The starting design is a nanobody that sits mainly against the strands of a Bacillaceae spore coat protein.

Target sequence: MGLRCLCGVDSKTVVNVSLKTSDCRRNGPLTITVDACASRLALSSVSATFVDQNGRNPNRSFSFSSTSIQVVSCTQDNGTCIVRLAGMGLVSGETTPRQFIIAFRNNPDPAADQIIRFSITGFVDLVRIAYLKPDLTFIGCL

Starting binder: QVQLQESGGGLVQAGGSLRLSCAASGSTSSIDSMGWYRQAPGKQREFVAISFGGYLMYAGSVKGRFTISRDNAKNTVYLQMNSLEPEDTAVYYCNVYTLYDNYWGQGTQVTVSA

Backbone model:
Amino acid sequence: MGLRCLCGVDSKTVVNVSLKTSDCRRNGPLTITVDACASRLALSSVSATFVDQNGRNPNRSFSFSSTSIQVVSCTQDNGTCIVRLAGMGLVSGETTPRQFIIAFRNNPDPAADQIIRFSITGFVDLVRIAYLKPDLTFIGCL
Amino acid sequence: QVQLQESGGGLVQAGGSLRLSCAASGSTSSIDSMGWYRQAPGKQREFVAISFGGYLMYAGSVKGRFTISRDNAKNTVYLQMNSLEPEDTAVYYCNVYTLYDNYWGQGTQVTVSA
């Protein structure tokens, strides 16, 4: 995976995020493991684990695992590259897959790469852009 | 600061067709995706179709029967629904994502009678 891939991401990263759930916002670490390539969708995957730092309602922590990646796309935006993953996946404790979109921005060094969208339909949405330390490994995008 | 106007719902017999429209206005320059979701009584809102980045994606239950299309000049997304079945009965919602926020329409009822 990754040799001769023209558009993709191959990374494991942890970042503190703010997510909307229901009518609430939660803050905490989001661990994302992604191995995705536009030319190898059937071998592509993403998983995530979110731990709610507030702790008042532990039901707000969750894990997510893709069941299919249907799109991996790379586009230019303002001189940076945006990589989008879309497909279906399972939230921990659920049996019906949900549609998701996750988007990353690859910024030229030394600017930090970003998560600009993290959306699992009817479940959570990223409230604001999250800045990554350390690296995402982008493939073919810029 | 994006406003959505949905239209096109109604009552139709099984096997019939409807076309839904959703026009976005306001601060539309950063629209990333436009799509359709639906919610039947007592069920969770579910994905139907989405258009983003030049790509189209459909829920398995509607693939081959529904077609999403987009007119970027009008910032309008359409859902052509053919071969409608009673289980397609739901409130259909337009969803628009920008790089900064997401927006939901008020919903339009689609009712498919046997």
């Amino acid at each position: 995976m990754g040799l001769r891939c023209l558009c993709g991401v191959d990374s494991k990263t942890v970042v503190n995020v703010s997510l909307k759930t229901s009518d609430c916002r939660r803050n905490g670490p989001l661990t994302i493991t992604v191995d995705a390539c536009a030319s190898r969708l059937a071998l592509s995957s993403v998983s995530a684990t979110f731990v709610d730092q507030n702790g008042r309602n532990p039901n707000r922590s969750f894990s997510f695992s893709s069941t299919s990646i249907q799109v991996v796309s790379c586009t230019q935006d303002n001189g940076t590259c945006i990589v989008r993953l879309a497909g279906m996946g399972l939230v921990s404790g659920e049996t019906t897959p949900r549609q998701f979109i996750i988007a990353f921005r690859n910024n030229p060094d030394p600017a930090a790469d970003q998560i600009i969208r993290f959306s699992i339909t009817g479940f959570v949405d990223l409230v604001r852009i999250a800045y990554l330390k350390p690296d995402l490994t982008f493939i073919g995008c810029l | 600061q994006v406003q959505l106007q949905e239209s096109g719902g109604g009552l139709v017999q099984a096997g019939g067709s409807l076309r839904l429209s959703c026009a976005a206005s306001g601060s539309t320059s950063s629209i990333d995706s436009m799509g359709w979701y639906r919610q039947a009584p007592g069920k969770q809102r579910e994905f139907v179709a989405i258009s983003f980045g030049g790509y189209l994606m459909y829920a398995g239950s509607v693939k081959g029967r529904f077609t999403i299309s987009r007119d970027n000049a009008k910032n309008t997304v359409y859902l052509q629904m053919n071969s409608l079945e009673p289980e397609d009965t739901a409130v259909y919602y337009c969803n628009v994502y920008t790089l900064y926020d997401n927006y939901w329409g008020q919903g339009t009822q689609v009712t498919v009678s046997a």

The binder's CDR1 meets target Arg84 and Arg117, CDR2 covers a hydrophobic patch around target Val71, and CDR3 reaches target Arg117 and Asp125. Numbering is sequential along each chain. Substituted residues always belong to the binder, and their contact partners to the target. All structures are models, and all binding effects are predictions drawn from them, not measurements.

## Round 1

Q: In CDR3, Leu99 grazes Asp77, Arg105 and Ile116, while Asn102 brushes Lys20 and Asp125. What do L99R and N102Q do?

A: The variant ranks far lower than the start, which remains the template, the best design so far. No reliable pose emerges; Arg99 may repel target Arg105.

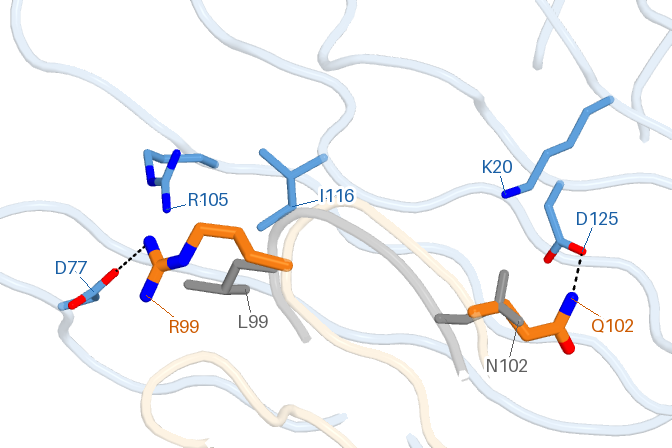
L99R and N102Q near Arg105 and Asp125, with old side chains gray, new ones orange and target residues blue. These views use one predicted model apiece and draw its polar contacts as dashes; the text counts only contacts that most of the models share.

## Round 2

Q: CDR2's Tyr55 rests against Val71 and Ser73. CDR3's Tyr97 lies against Arg117 and hydrogen-bonds to Ser119 and Asp125. How do Y55L, Y97R and L99F fare?

A: They rank lower, with no dependable pose. Arg97 beside target Arg117 is a plausible liability.

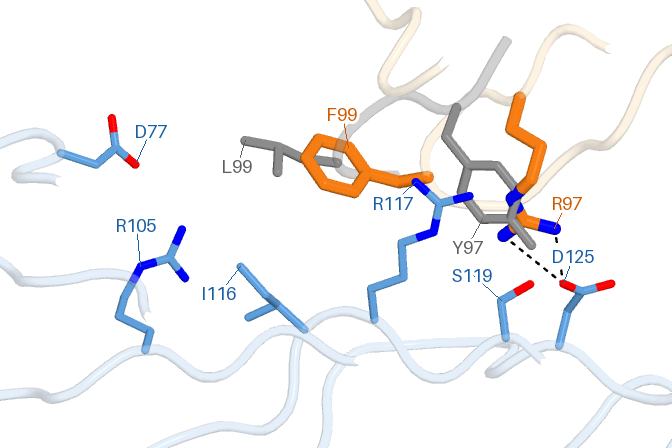
Y97R and L99F near Arg117 and Arg105.

## Round 3

Q: In CDR1, Asp32 forms salt bridges with Arg84 and Arg117, and Ser33 hydrogen-bonds to Arg117. What follows from D32Y, S33E and Y97W?

A: The calculation strongly disfavors them and cannot settle the binder's position. Removing Asp32's charge may contribute.

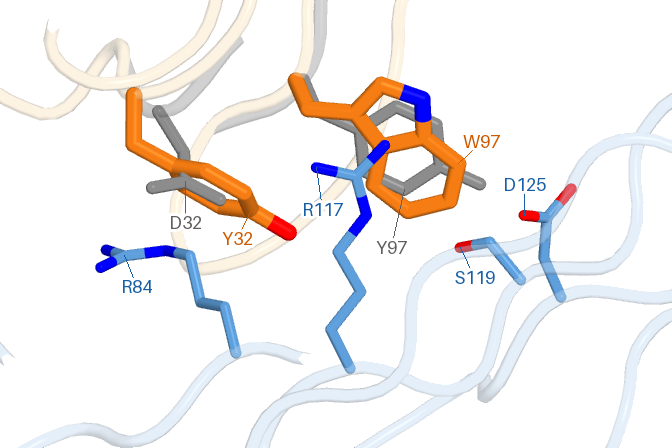
Y97W and D32Y near Arg84 and Arg117, overlaid on the template's pose.

## Round 4

Q: CDR2's Met57 covers Gln70, Ala86 and Gly87. What happens when M57N accompanies D32E at the salt bridges?

A: The pair underperforms badly in silico, leaving the pose uncertain. Glutamate keeps the charge, so its extra length or the loss of methionine's packing may be responsible.

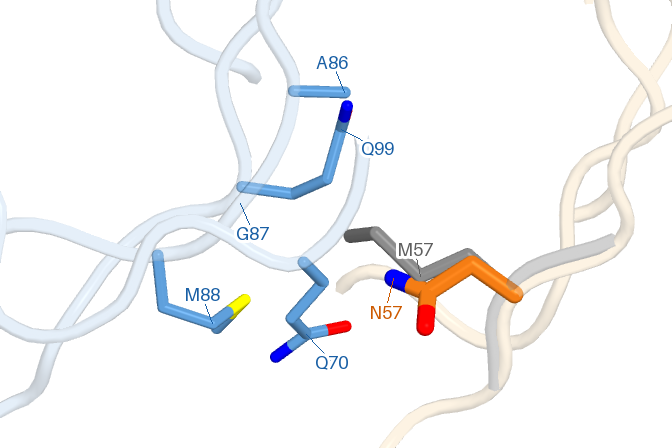
M57N near Gln70, Ala86 and Gly87, overlaid on the template's pose.

## Round 5

Q: CDR2's Phe52 contacts Val71, Arg84, Ala86 and Ile101. How does F52E fare alongside Y97Q and N102D in CDR3?

A: This design ranks much lower and lacks a credible pose. Burying glutamate in a largely hydrophobic patch is probably costly.

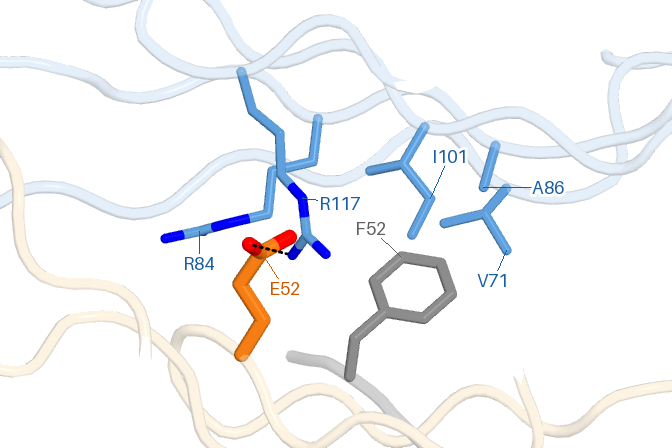
F52E among Val71, Arg84, Ala86 and Ile101.

## Round 6

Q: Tyr55 lies against Val71 and Ser73, and Tyr97 bonds to Ser119 and Asp125. What do Y55K and Y97F bring?

A: The pair ranks higher and becomes the template. Lys55 keeps the Val71 contact, Phe97 stays against Arg117 without the hydrogen bonds, and binder Asp32 gains packing against Arg84. The ring at 97 seems to matter more than its hydroxyl, though neither substitution is tested alone.

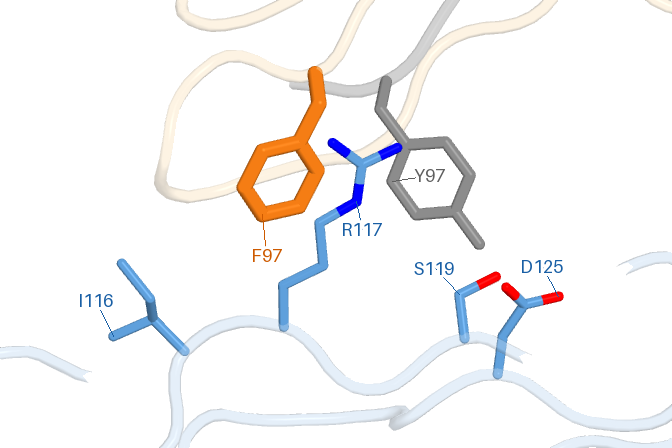
Y97F beside Arg117, Ser119 and Asp125.

## Round 7

Q: Asp32 pairs with Arg84, Phe97 leans on Arg117, and Asn102 skims Asp125. What about D32N, F97D and N102S?

A: They are heavily disfavored, and no clear pose forms. Losing a salt bridge and aromatic packing together is a likely cause.

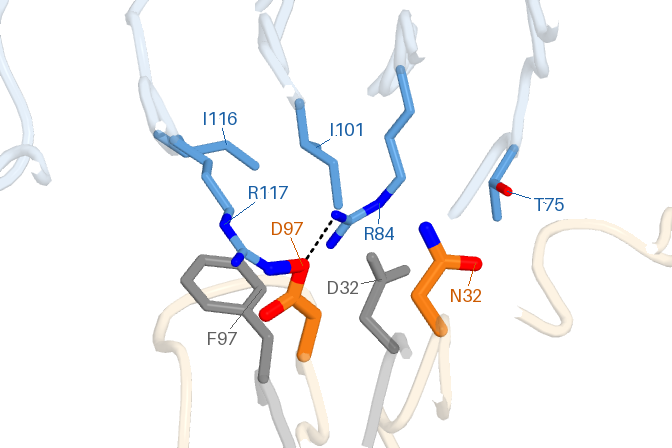
F97D and D32N near Arg117 and Arg84.

## Round 8

Q: Ser33 hydrogen-bonds to Arg117, which Phe97 also contacts. How do S33D and F97V compare?

A: They rank far lower, without a trustworthy pose. Despite the nearby positive charge, aspartate may fit poorly, and valine offers less surface than a ring.

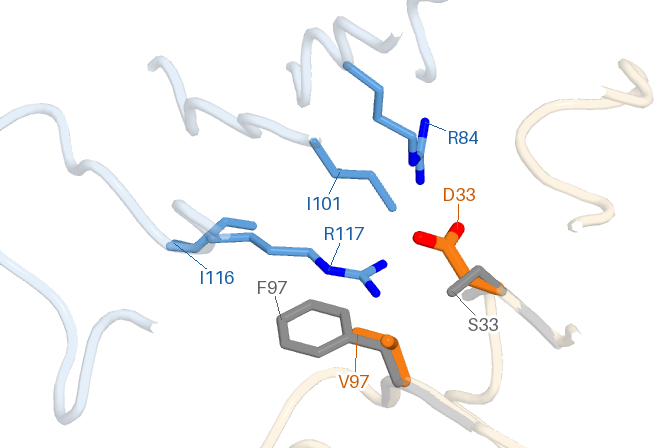
S33D and F97V around Arg117, overlaid on the template's pose.

## Round 9

Q: In CDR2, Ile50 lightly touches Ile101 and Arg117, and Gly53 makes a backbone hydrogen bond with Ser73. What do I50A and G53A change?

A: The variant underperforms in silico. The pose shifts and neither alanine holds a steady contact. Binder Tyr37 gains a hydrogen bond to Thr121, while binder Ser33 loses its bond to Arg117. The loop may depend on glycine's flexibility or isoleucine's bulk.

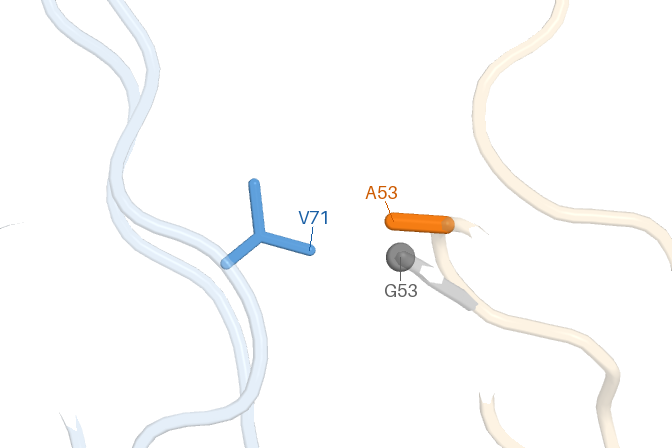
G53A near Val71, with the old binder overlaid on the new pose.

## Round 10

Q: Ser33 bonds to Arg117, Phe52 covers the hydrophobic patch, and Lys55 touches Val71. Where do S33T, F52L and K55L land?

A: The calculation favors them, making this the template. Both leucines contact Val71, Leu52 also meets Arg84, and binder Ile50 settles against Ile101. Thr33 only grazes Arg117. A better hydrophobic fit may outweigh the lost hydrogen bond.

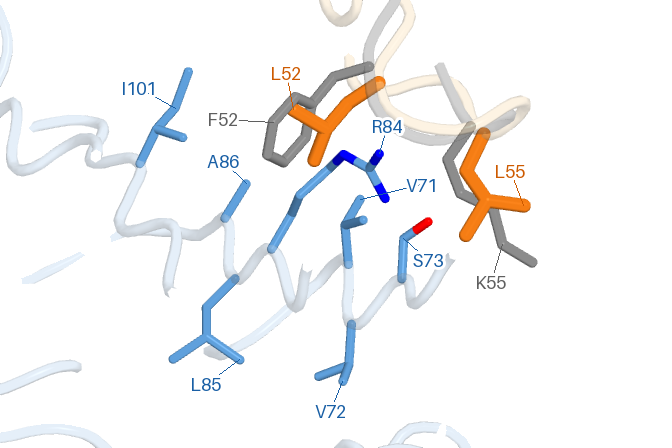
F52L and K55L near Val71 and Arg84.

## Round 11

Q: Gly53 bonds to Ser73, Phe97 meets Arg117, and CDR3's Tyr100 brushes Arg105. What comes of G53L, F97W and Y100E?

A: The design ranks lower. Leu53 contacts Arg84, Trp97 stays on Arg117, and binder Leu99 reaches Ile116. Glu100 forms a salt bridge with Arg105 and touches Ile129. These gains may not repay the lost backbone bond to Ser73.

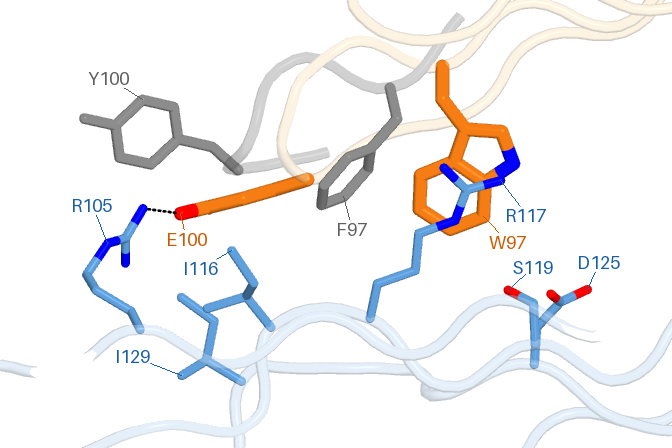
F97W and Y100E near Arg117, Arg105 and Ile129.

## Round 12

Q: Leu52 touches Val71 and Arg84, Phe97 meets Arg117, and Leu99 has a backbone hydrogen bond with Arg105. How do L52I, F97V and L99F perform?

A: They underperform in silico. Ile52 adds Ile101, Val97 retains Arg117, Phe99 meets Asp77 and Ile82, and binder Gln44 bonds to Gly122's backbone. These contacts do not readily explain the drop.

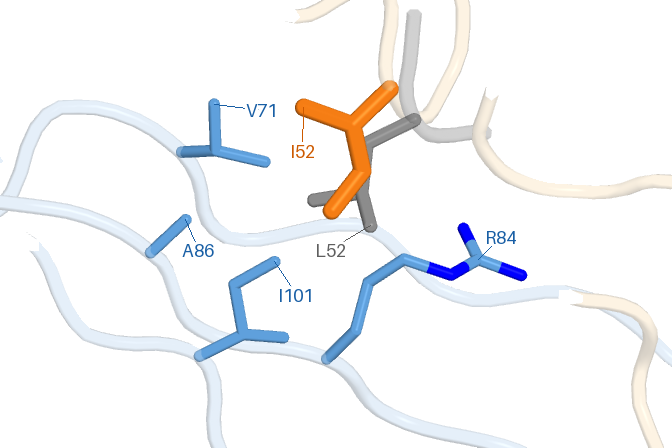
L52I among Val71, Arg84 and Ile101.

## Round 13

Q: Ile50 rests on Ile101, Leu52 on Val71 and Arg84, and Phe97 on Arg117. What results from I50V, L52H and F97E?

A: The variant ranks far lower, its placement unresolved. Polar side chains at 52 and 97 probably suit these packing sites poorly.

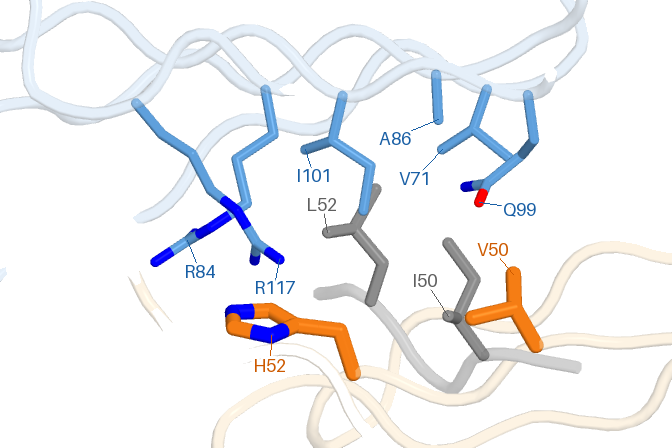
L52H and I50V near Val71, Arg84 and Ile101.

## Round 14

Q: In CDR1, Thr28 has no lasting target contact and Thr33 skims Arg117. What is the effect of T28I and T33S?

A: The pair outperforms the template in silico and replaces it. Ser33 regains its hydrogen bond to Arg117, Ile28 finds no steady partner, and binder Ile50 loosens from Ile101. The restored bond is the likelier explanation, although T28I may contribute.

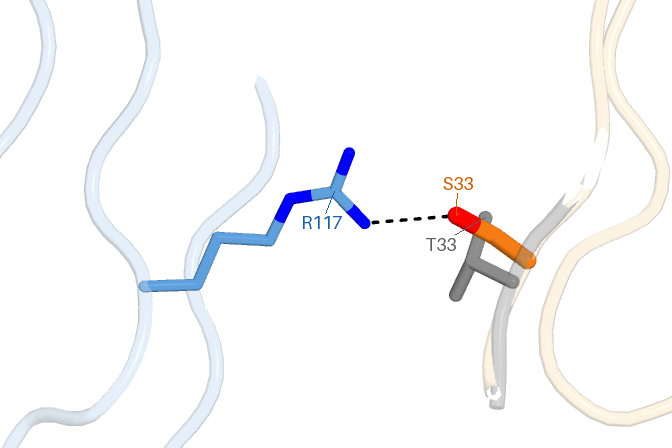
T33S beside Arg117.

## Round 15

Q: Ile50 grazes Gln99 and Ile101, while Asn102 brushes Arg117 and Asp125. How are I50L and N102D received?

A: The calculation strongly disfavors them. Leu50 presses on Ile101 and binder Asp32 gains a salt bridge with Arg117, but Asp102 sits close to target Asp125. Repulsion between those acids probably dominates.

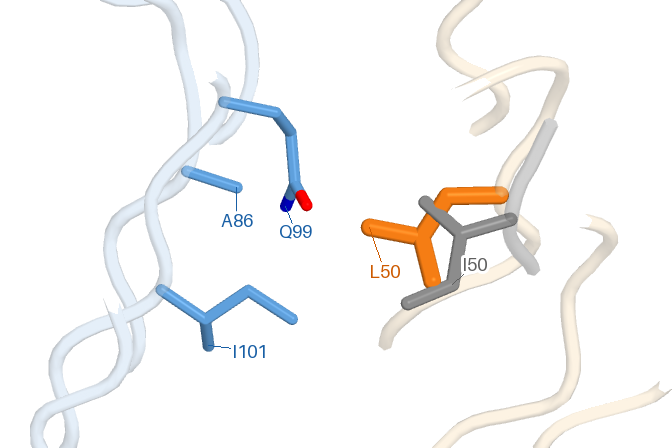
I50L near Ala86, Gln99 and Ile101.

## Round 16

Q: Asp32 pairs with Arg84, and Gly53 bonds to Ser73. What happens with D32W and G53Q?

A: They rank much lower and yield no convincing pose. Tryptophan cannot keep the salt bridge, and both larger side chains may crowd the interface.

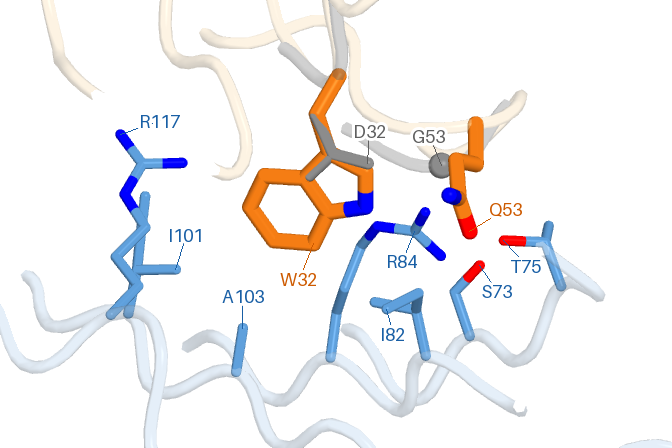
D32W and G53Q near Arg84 and Ser73, overlaid on the template's pose.

## Round 17

Q: With Gly53 bonded to Ser73 and Phe97 against Arg117, how do G53E and F97Q fare?

A: The pair underperforms by a wide margin, with no reliable pose. Giving up glycine's flexibility, the ring's packing or both could account for this.

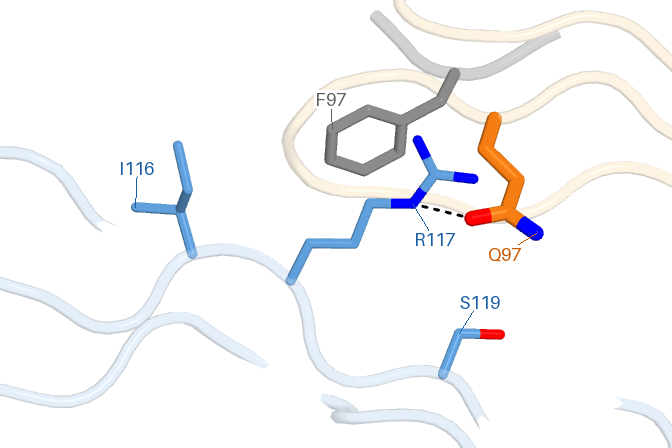
F97Q near Ile116, Arg117 and Ser119.

## What the target wants

The best design is the round 14 template, which ranks far higher than the start and has a confidently predicted interface. It carries T28I, F52L, Y55L and Y97F.

Final binder: QVQLQESGGGLVQAGGSLRLSCAASGSISSIDSMGWYRQAPGKQREFVAISLGGLLMYAGSVKGRFTISRDNAKNTVYLQMNSLEPEDTAVYYCNVFTLYDNYWGQGTQVTVSA

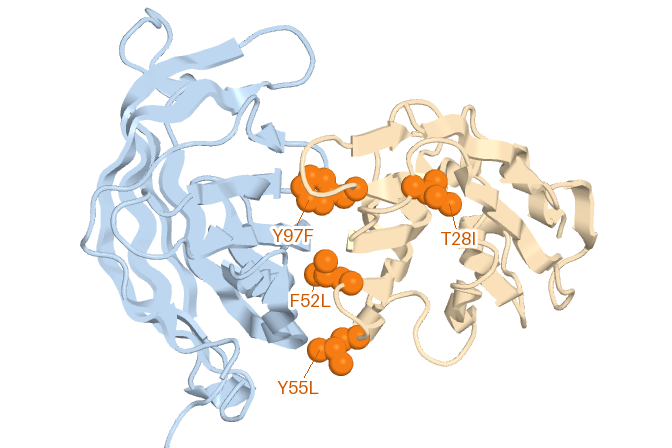
The final complex, with the target pale blue, the binder pale orange and side chains that differ from the start as orange spheres.

At the target's arginines, the predictions favor aspartate at binder position 32 for Arg84, with serine at 33 and phenylalanine at 97 for Arg117. In CDR2 they favor leucines at 52 and 55, against Arg84 and Val71 respectively, glycine at 53 for the bond to Ser73, and methionine at 57 over Ala86 and its neighbors. Binder Leu99 and Tyr100 add packing against Ile82 and Ile129. The framework's Tyr37, Gln44 and Phe47, never varied, engage target Arg98, Gln99 and Thr121.

The predictions disfavor designs that replace binder Asp32 or Gly53, put charged or strongly polar side chains at 52 or 97, or place acids at 33 or 102. Extra contacts alone do not ensure a higher rank. Because every round combines substitutions, these preferences remain inferences.